The target is adenosylmethionine decarboxylase.

Target sequence: MFGPHLILDLYGCRKDKLRDKSYIKEFLEYLPNELGLTKISEAVVNYYKTPTPGISGFILISESHITVHTFIEEGYAAIDIFSCKEFDADLATKIISETFEPKKLERKLLNRGVHYPMSLRKAIQRNLRERVTYVVK

Starting binder sequence: SPYSRAEAKRLIKESIAQMEQIVADVLQIFDDNPDMSYADKLAVHKEALKKKLPLISFILYLKAILQ

Co-folded model of the target and the binder:
């Protein structure tokens, strides 16, 4: 329960944005700066043809990360911001909405707890598990 | 969709188990190499994130089928 986790589900997105690998990489590089979060690596972005065409990527920020998963034909994107430090979630939502132009957006904001750094071990566990642990239960 | 609801639930469970194995493997590397630098630990972490990307994408796809 350390630091915020913003979960965004975007529906009816512009498909040209969801398929654009360079556009998504630029988005991942840009968003941390706008939120006052410290990048610690360049963004990683990969195209996956199966089970459905999509782009998945992440950028590392101070023992945390931002992830994007797009499903081009479905017009869907899943975006997660994991942070050990507070950030403006409304600003993040606005930037993400402007980037992908969804017709509908669903949002959850979790884990508004202590800001002191979790151990590197716990940070890695949180980042590798993403939203899927929270949804399975 | 090529997946039934029962098949999607099973594959989600199996895919989460694979994700948990990736977590366990990273933690084992750290336990076996306690003198790793922060940069080396970060590189191991980054490679694990790359490895899990298609797995998380698959789980999200399967969850959409169940809705």

Every structure and binding effect described here is a computed prediction, and none has been measured experimentally.

Round 1 changes the binder's Val23 to Tyr and Lys52 to Ile, and predicted binding is reduced relative to the starting design, our reference. On the binder's first helix, Tyr23 keeps the target's Gln125 and trades Leu128 for Ile124. On the second helix, Lys52 makes a salt bridge to the target's Glu130, hydrogen bonds to the Asn127 backbone and lies against Leu128, whereas Ile52 holds on to nothing. Losing those polar links is the likelier cost, and a new contact between binder Leu53 and target Thr67 does not make up the difference.

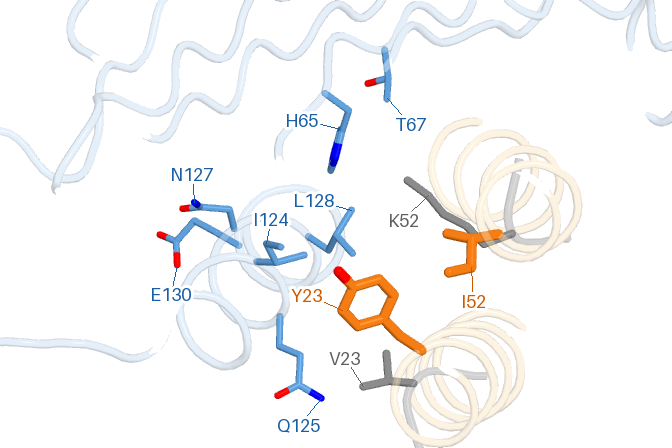
Val23 to Tyr and Lys52 to Ile near target Ile124, Gln125, Asn127, Leu128 and Glu130, with old side chains in gray, new ones in orange and target residues in blue. These views use one predicted model apiece and draw its polar contacts as dashes; the text counts only contacts that most of the models share.

Round 2, Leu49 to Pro with Lys52 to Tyr, is predicted to be very harmful, and the binder can no longer be placed reliably. In the reference, Leu49 nestles among the target's Phe58, Leu60, His65 and Leu128. Proline would fill less of that space and probably distort the second helix, while tyrosine cannot supply the charge that pairs with target Glu130.

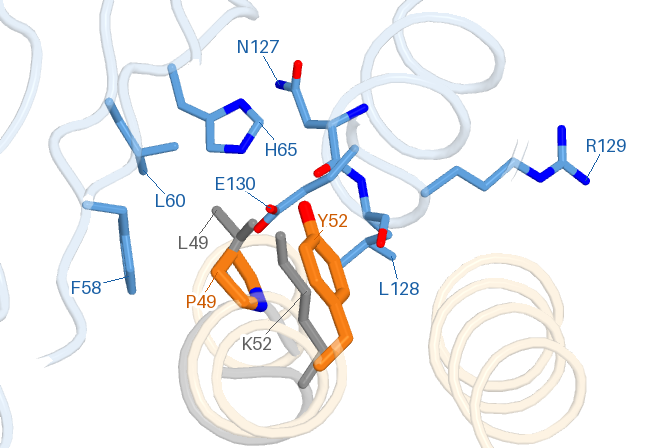
Leu49 to Pro and Lys52 to Tyr, overlaid on the earlier pose, with target Phe58, Leu60, His65 and Glu130.

In round 3, Lys50 to Arg and Ile56 to Leu together underperform badly in silico, leaving no dependable pose. Lys50 lies across the target's strand residues Val44 and Phe58, and the binder's Ile56 touches target His69, Glu130 and Val132. Both edits are conservative, and these contacts do not explain so large a loss.

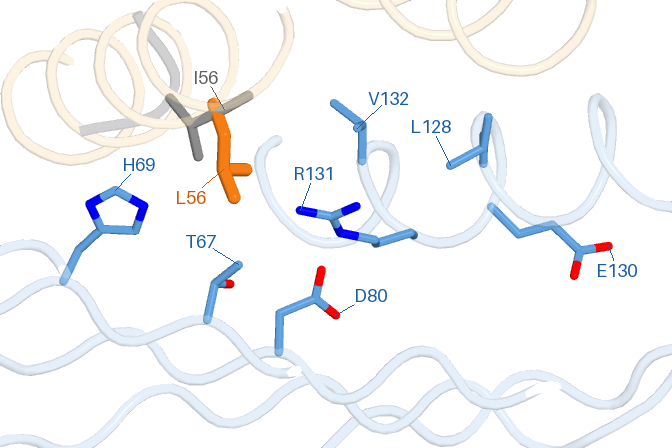
Ile56 to Leu beside target His69, Glu130 and Val132.

Round 4 takes Glu20 to Arg and Val23 to Met. Predicted binding is sharply reduced, and the complex becomes uncertain. Glu20 forms a salt bridge with the target's Arg129, so an arginine could turn attraction into repulsion. Methionine is also longer and more flexible than the valine resting on target Gln125 and Leu128, and the two effects cannot be separated.

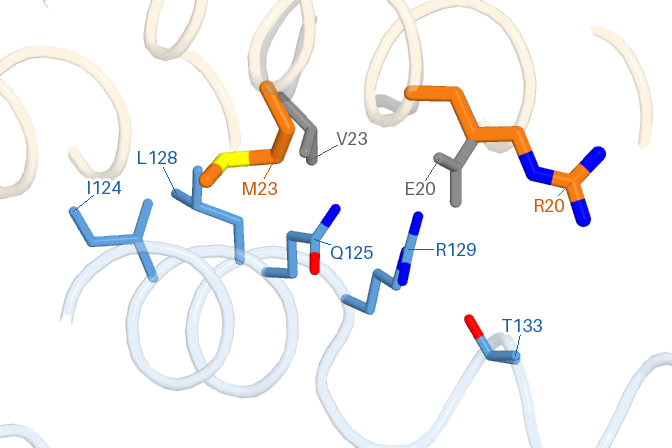
Val23 to Met and Glu20 to Arg, superimposed on the earlier pose, near target Gln125, Leu128 and Arg129.

Round 5 combines Lys50 to Arg with Ser57 to Leu, which is computed to be highly unfavorable. No trustworthy pose emerges. The binder's Ser57 only grazes target Ser56, His69 and Phe71, and a branched, purely hydrophobic side chain may suit that partly polar spot poorly. Arg50 is shared with round 3, however, and could contribute to both losses.

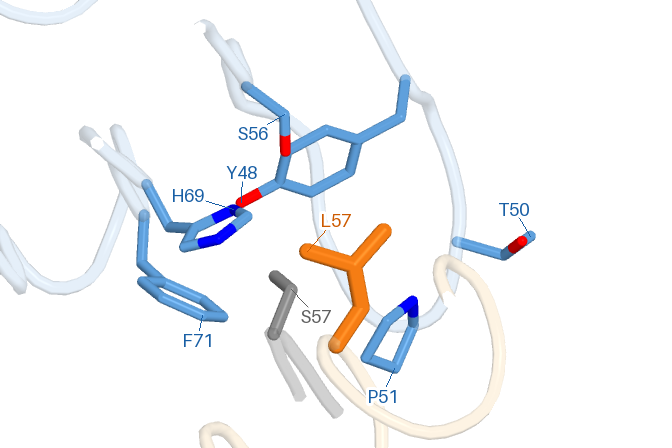
Ser57 to Leu near target Tyr48, Ser56, His69 and Phe71.

For round 6, Leu27 to Trp and Asp31 to Trp are predicted to be severely damaging, with the binder's position left unresolved. Both sit on the first helix facing a target helix, where Leu27 leans on Arg121 and Gln125, and Asp31 pairs with the charge of Arg121. Two bulky indoles remove that salt bridge and may crowd the helices apart.

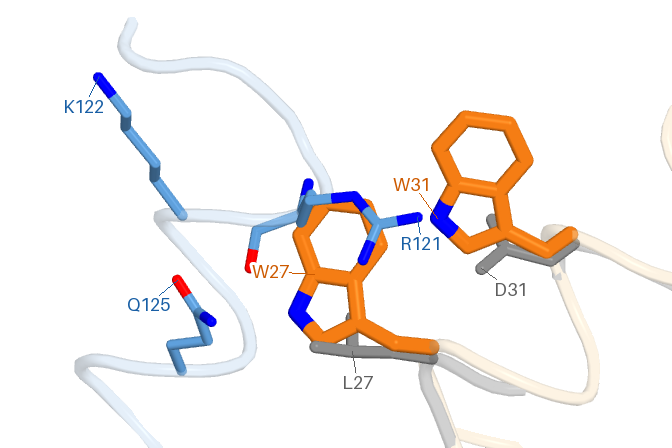
Leu27 to Trp and Asp31 to Trp, laid over the earlier pose, facing target Arg121 and Gln125.

Round 7 changes Leu49 to Glu and Leu53 to Asp, and predicted binding falls steeply, with no reliable placement. These leucines lie a helical turn apart and both touch the target's Phe58, with Leu53 also covering target Tyr48, Ser56 and Gly57. Carboxylates would have to shed water against a largely hydrophobic sheet surface, a plausible reason for the loss.

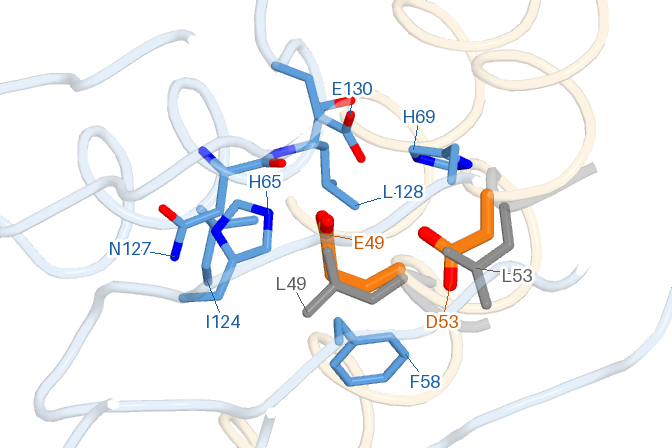
Leu49 to Glu and Leu53 to Asp, overlaid on the earlier pose, with target Phe58, His65 and Leu128.

Round 8 pairs Glu20 to Arg with Lys63 to Leu. The variant greatly underperforms the reference in silico and has no settled pose. The charge facing target Arg129 is reversed again. Lys63, near the end of the second helix, touches the target's Val135; leucine looks a reasonable neighbor for valine, but it also removes a charge that helps keep an exposed surface solvated.

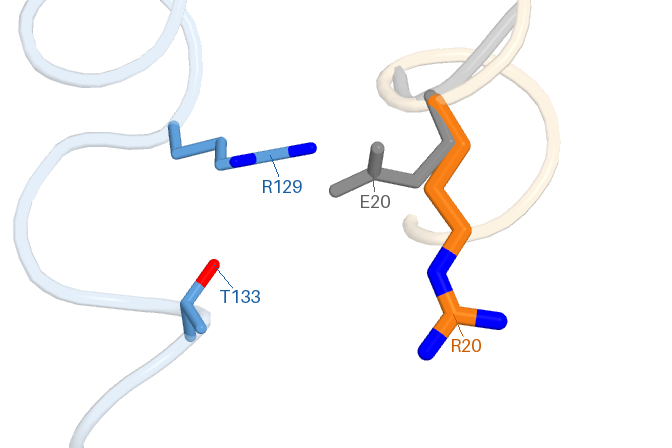
Glu20 to Arg, superimposed on the earlier pose, near target Arg129 and Thr133.

Round 9 tries Glu20 to Gln and Lys63 to Ile, also predicted to be strongly harmful. The binding mode is again uncertain. Glutamine is neutral, so repulsion from target Arg129 cannot account for all the losses involving position 20. The missing salt bridge could matter, as could replacing the lysine beside target Val135 with a hydrophobic residue.

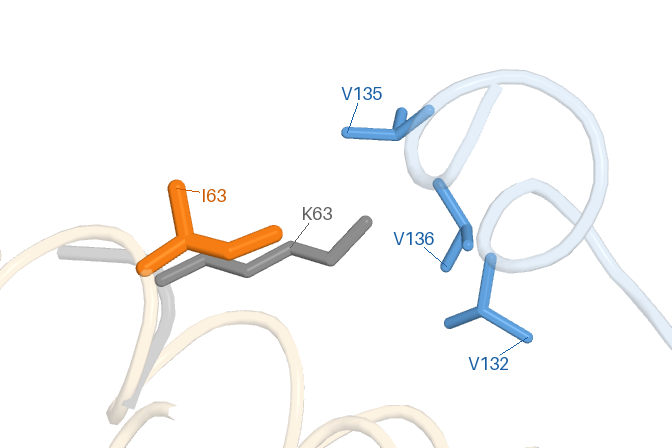
Lys63 to Ile, laid over the earlier pose, beside target Val132, Val135 and Val136.

In round 10, Met19 to Asp with Ile59 to Phe is computed to be very unfavorable, and no credible pose results. The original residues meet the target's Val132 from the two binder helices. Aspartate puts a short, charged group by that hydrophobic side chain, and phenylalanine may be too bulky for the space isoleucine occupies. The reference is still the starting design.

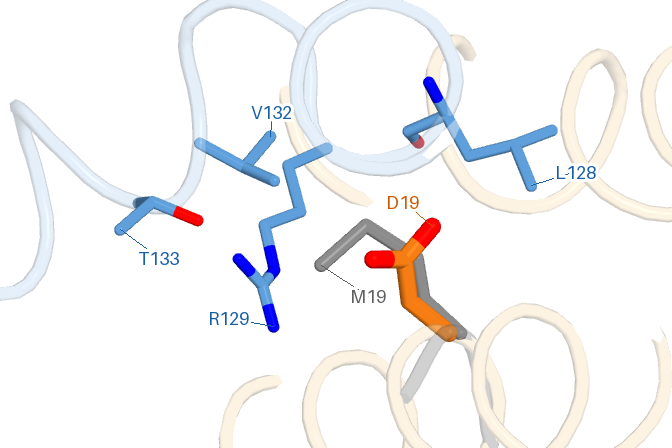
Met19 to Asp, overlaid on the earlier pose, near target Leu128, Val132 and Thr133.

Round 11 changes Ile16 to Val and Lys50 to Glu, and predicted binding is improved. On the first helix, Ile16 rests on target Val136, whereas the smaller valine merely brushes Val132. Glu50 keeps the contact with target Phe58 but not the one with Val44. Fewer contacts do not explain a gain; a better charge balance is conceivable, but neither edit is tested alone. Both are carried forward in the new reference.

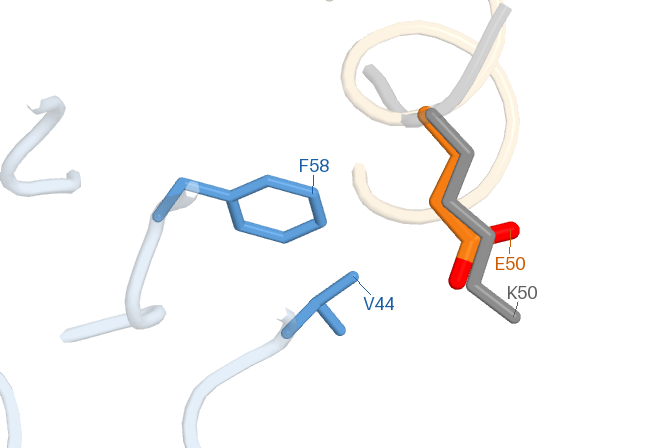
Lys50 to Glu beside target Val44 and Phe58.

Round 12, Val23 to His and Asp31 to Tyr, is predicted to be highly damaging. His23 retains the target's Gln125 but loses Leu128, and Tyr31 gives up the Arg121 salt bridge without finding a stable partner. Nearby, the binder's Val26, Leu27 and Phe30 lose their contacts with target Leu128, Gln125 and Ile124, respectively. This stretch of the first helix appears to loosen, perhaps because Asp31 no longer tethers it.

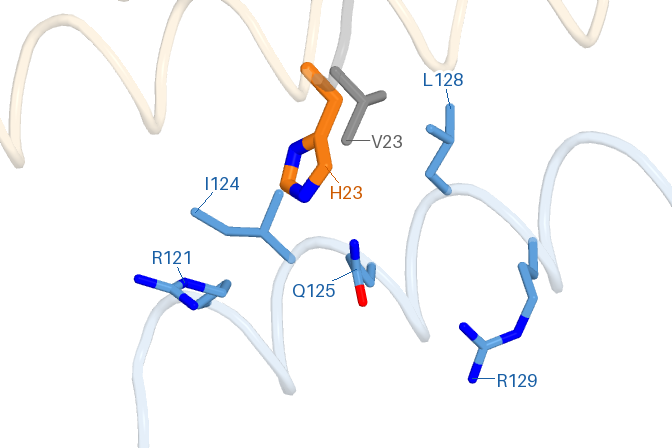
Val23 to His among target Ile124, Gln125 and Leu128.

With Leu49 to Gln and Leu53 to Lys in round 13, predicted binding is greatly reduced and the pose becomes unreliable. In this reference, Leu49 contacts target Phe58, Leu60 and His65, and Leu53 covers target Ser56, Gly57 and Phe58. Neutral and positive replacements fare as poorly as the acids of round 7, suggesting that this patch needs hydrophobic cover.

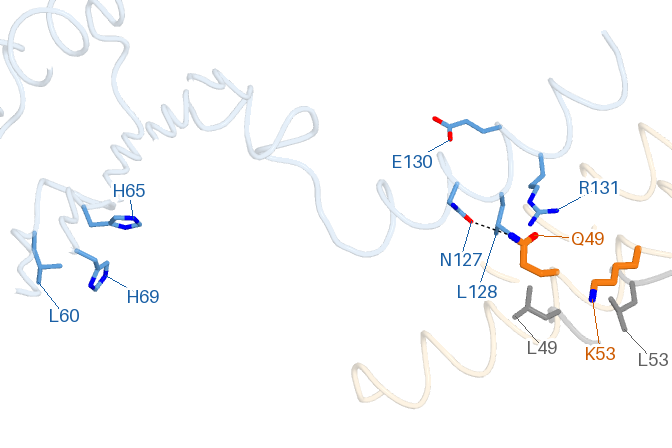
Leu49 to Gln and Leu53 to Lys near target Leu60, His65, His69 and Leu128.

Round 14 takes Leu27 to Lys and Lys46 to Arg, a pair computed to be strongly unfavorable. The binder has no well-defined placement. Leu27 sits against the target's Arg121, Ile124 and Gln125, where lysine would bring like charges together. Lys46 lies on target Phe58 and Leu60, presumably through its aliphatic stem; arginine might do the same, so position 27 is the more obvious suspect, though this is not isolated.

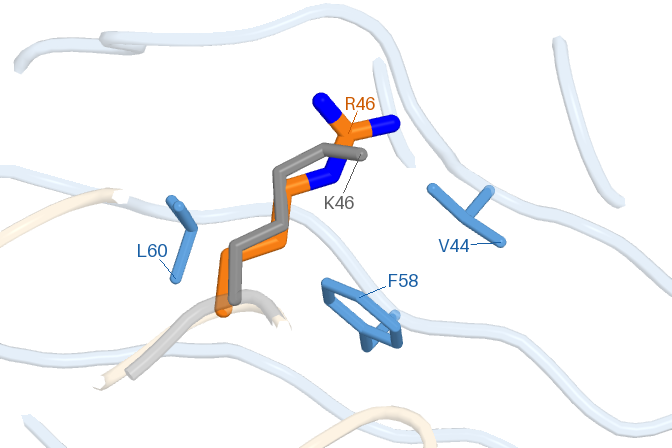
Lys46 to Arg, superimposed on the earlier pose, with target Val44, Phe58 and Leu60.

Round 15 introduces Lys46 to Pro and Ile56 to Glu. It underperforms by a wide margin in silico, without a convincing pose. Proline threatens the second helix where it crosses target Phe58 and Leu60. The binder's Ile56 touches target His69 and Glu130, so glutamate there both removes hydrophobic surface and sets one acid beside another.

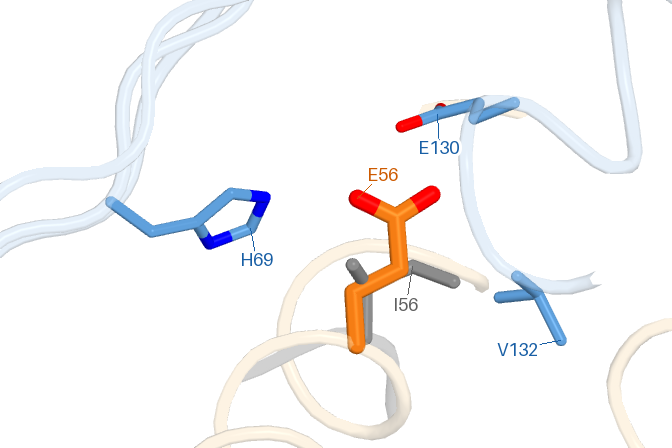
Ile56 to Glu, laid over the earlier pose, near target His69, Glu130 and Val132.

In round 16, Met19 to Glu and Glu50 to Trp are predicted to be very harmful, and the arrangement of the complex is left in doubt. As in round 10, an acid replaces the methionine against target Val132. Tryptophan might seem a good partner for target Phe58, which Glu50 touches, but any such benefit is not evident in this pairing.

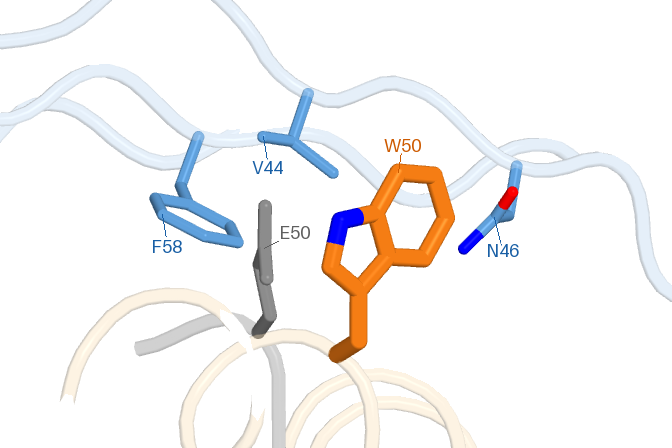
Glu50 to Trp beside target Val44, Asn46 and Phe58.

Round 17 changes Glu20 to Arg and Leu27 to His, and predicted binding drops heavily, with no secure pose. Glu20 has no persistent target contact in this reference, so a broken salt bridge is not the explanation, although added positive charge near target Arg129 might still hurt. Histidine is more polar and rigid than leucine and may fit poorly against target Arg121, Ile124 and Gln125.

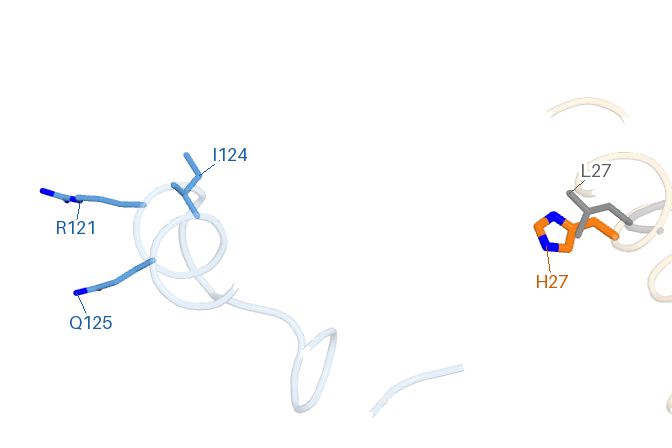
Leu27 to His facing target Arg121, Ile124 and Gln125.

Round 18 brings together Val23 to Tyr and Ser57 to Arg, which is predicted to be advantageous. Tyr23 keeps valine's contacts with target Gln125 and Leu128. Where serine scarcely reaches the target, Arg57 lies against Tyr48, Gly54, Ser56 and Phe71, and hydrogen bonds to Ser56 and the backbones of Thr52 and Thr70. Its length and multiple donors seem well suited to this site. The binder's Leu42 and Glu50 also gain contacts with target Leu60 and Val44, respectively, while Leu53 loses target Gly57. Arg57 is the likelier source of the gain, though it is not tested alone, and both edits pass into the reference.

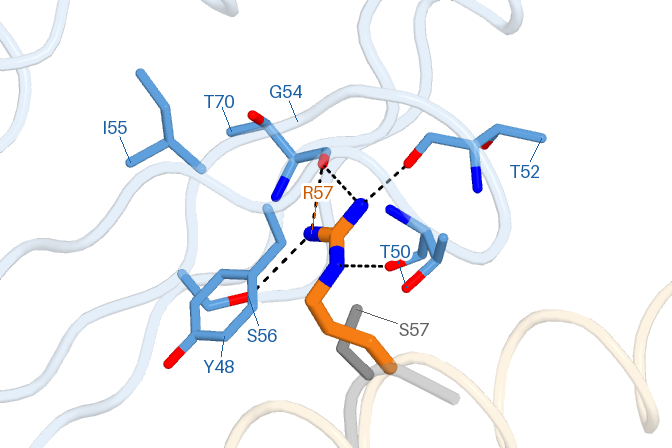
Ser57 to Arg among target Tyr48, Thr52, Gly54, Ser56 and Thr70.

Round 19 changes Lys46 to Ala and Arg57 to Ser, and is computed to be far less favorable than the reference. Ala46 still touches target Phe58 but falls short of Leu60. Ser57 loses the arginine's hydrogen bonds and again just skims target Ser56, His69 and Phe71. Binder Leu53 regains target Gly57, but binder Met19 and Ile56 lose target Glu130, and Val26 loses target Leu128. This fits an important role for Arg57, although shortening Lys46 may share the cost.

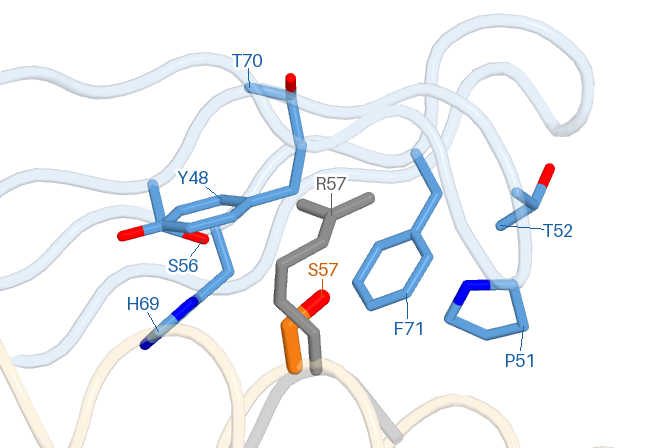
Arg57 to Ser near target Tyr48, Thr52, Ser56, Thr70 and Phe71.

The best design overall is that of round 18, carrying Ile16 to Val, Val23 to Tyr, Lys50 to Glu and Ser57 to Arg. Its predicted binding is improved over the start, and its interface is modelled with confidence.

Final binder sequence: SPYSRAEAKRLIKESVAQMEQIYADVLQIFDDNPDMSYADKLAVHKEALEKKLPLIRFILYLKAILQ

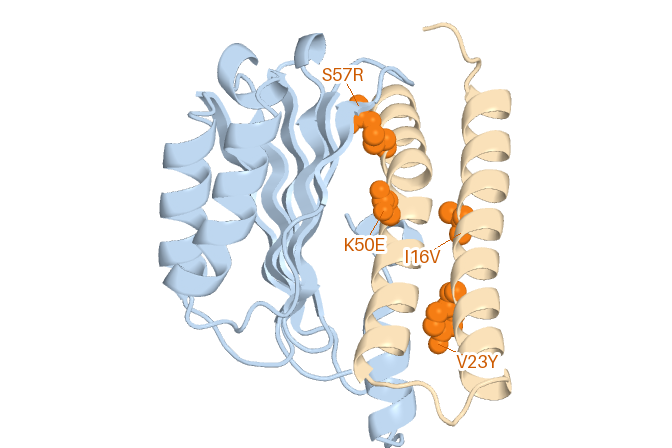
The whole final complex, with the target in pale blue, the binder in pale orange and the side chains that differ from the start as orange spheres.

The predictions favor a binder whose second helix covers the target's sheet with hydrophobic surface: Leu49 and Leu53 around target Phe58, supported by Leu42 and the long side chain of Lys46 at target Leu60. Further along, the binder's Ile56 and Leu60 meet target His69 and Val132, while its Phe58 and Tyr61 rest on the target's Pro51 loop. Position 57 appears to suit a long hydrogen-bond donor, arginine, that reaches the target backbone at Thr52 and Thr70. On the first helix, the preference is for hydrophobic Met19 against target Val132 and Leu27 against Gln125, with room for valine or tyrosine at 23. The salt bridges from binder Asp31 to target Arg121 and from binder Lys52 to target Glu130 look worth keeping, and glutamate is the best-supported choice at 20 and 50.

The predictions disfavor polar or charged replacements at binder positions 19, 27, 49, 53 and 56, proline within the second helix, aromatics in place of the salt-bridging residues, arginine at 20 or 50, and leucine or isoleucine at 63. Since every round changes two residues, these preferences are inferred from pairs, and none is established for a single position.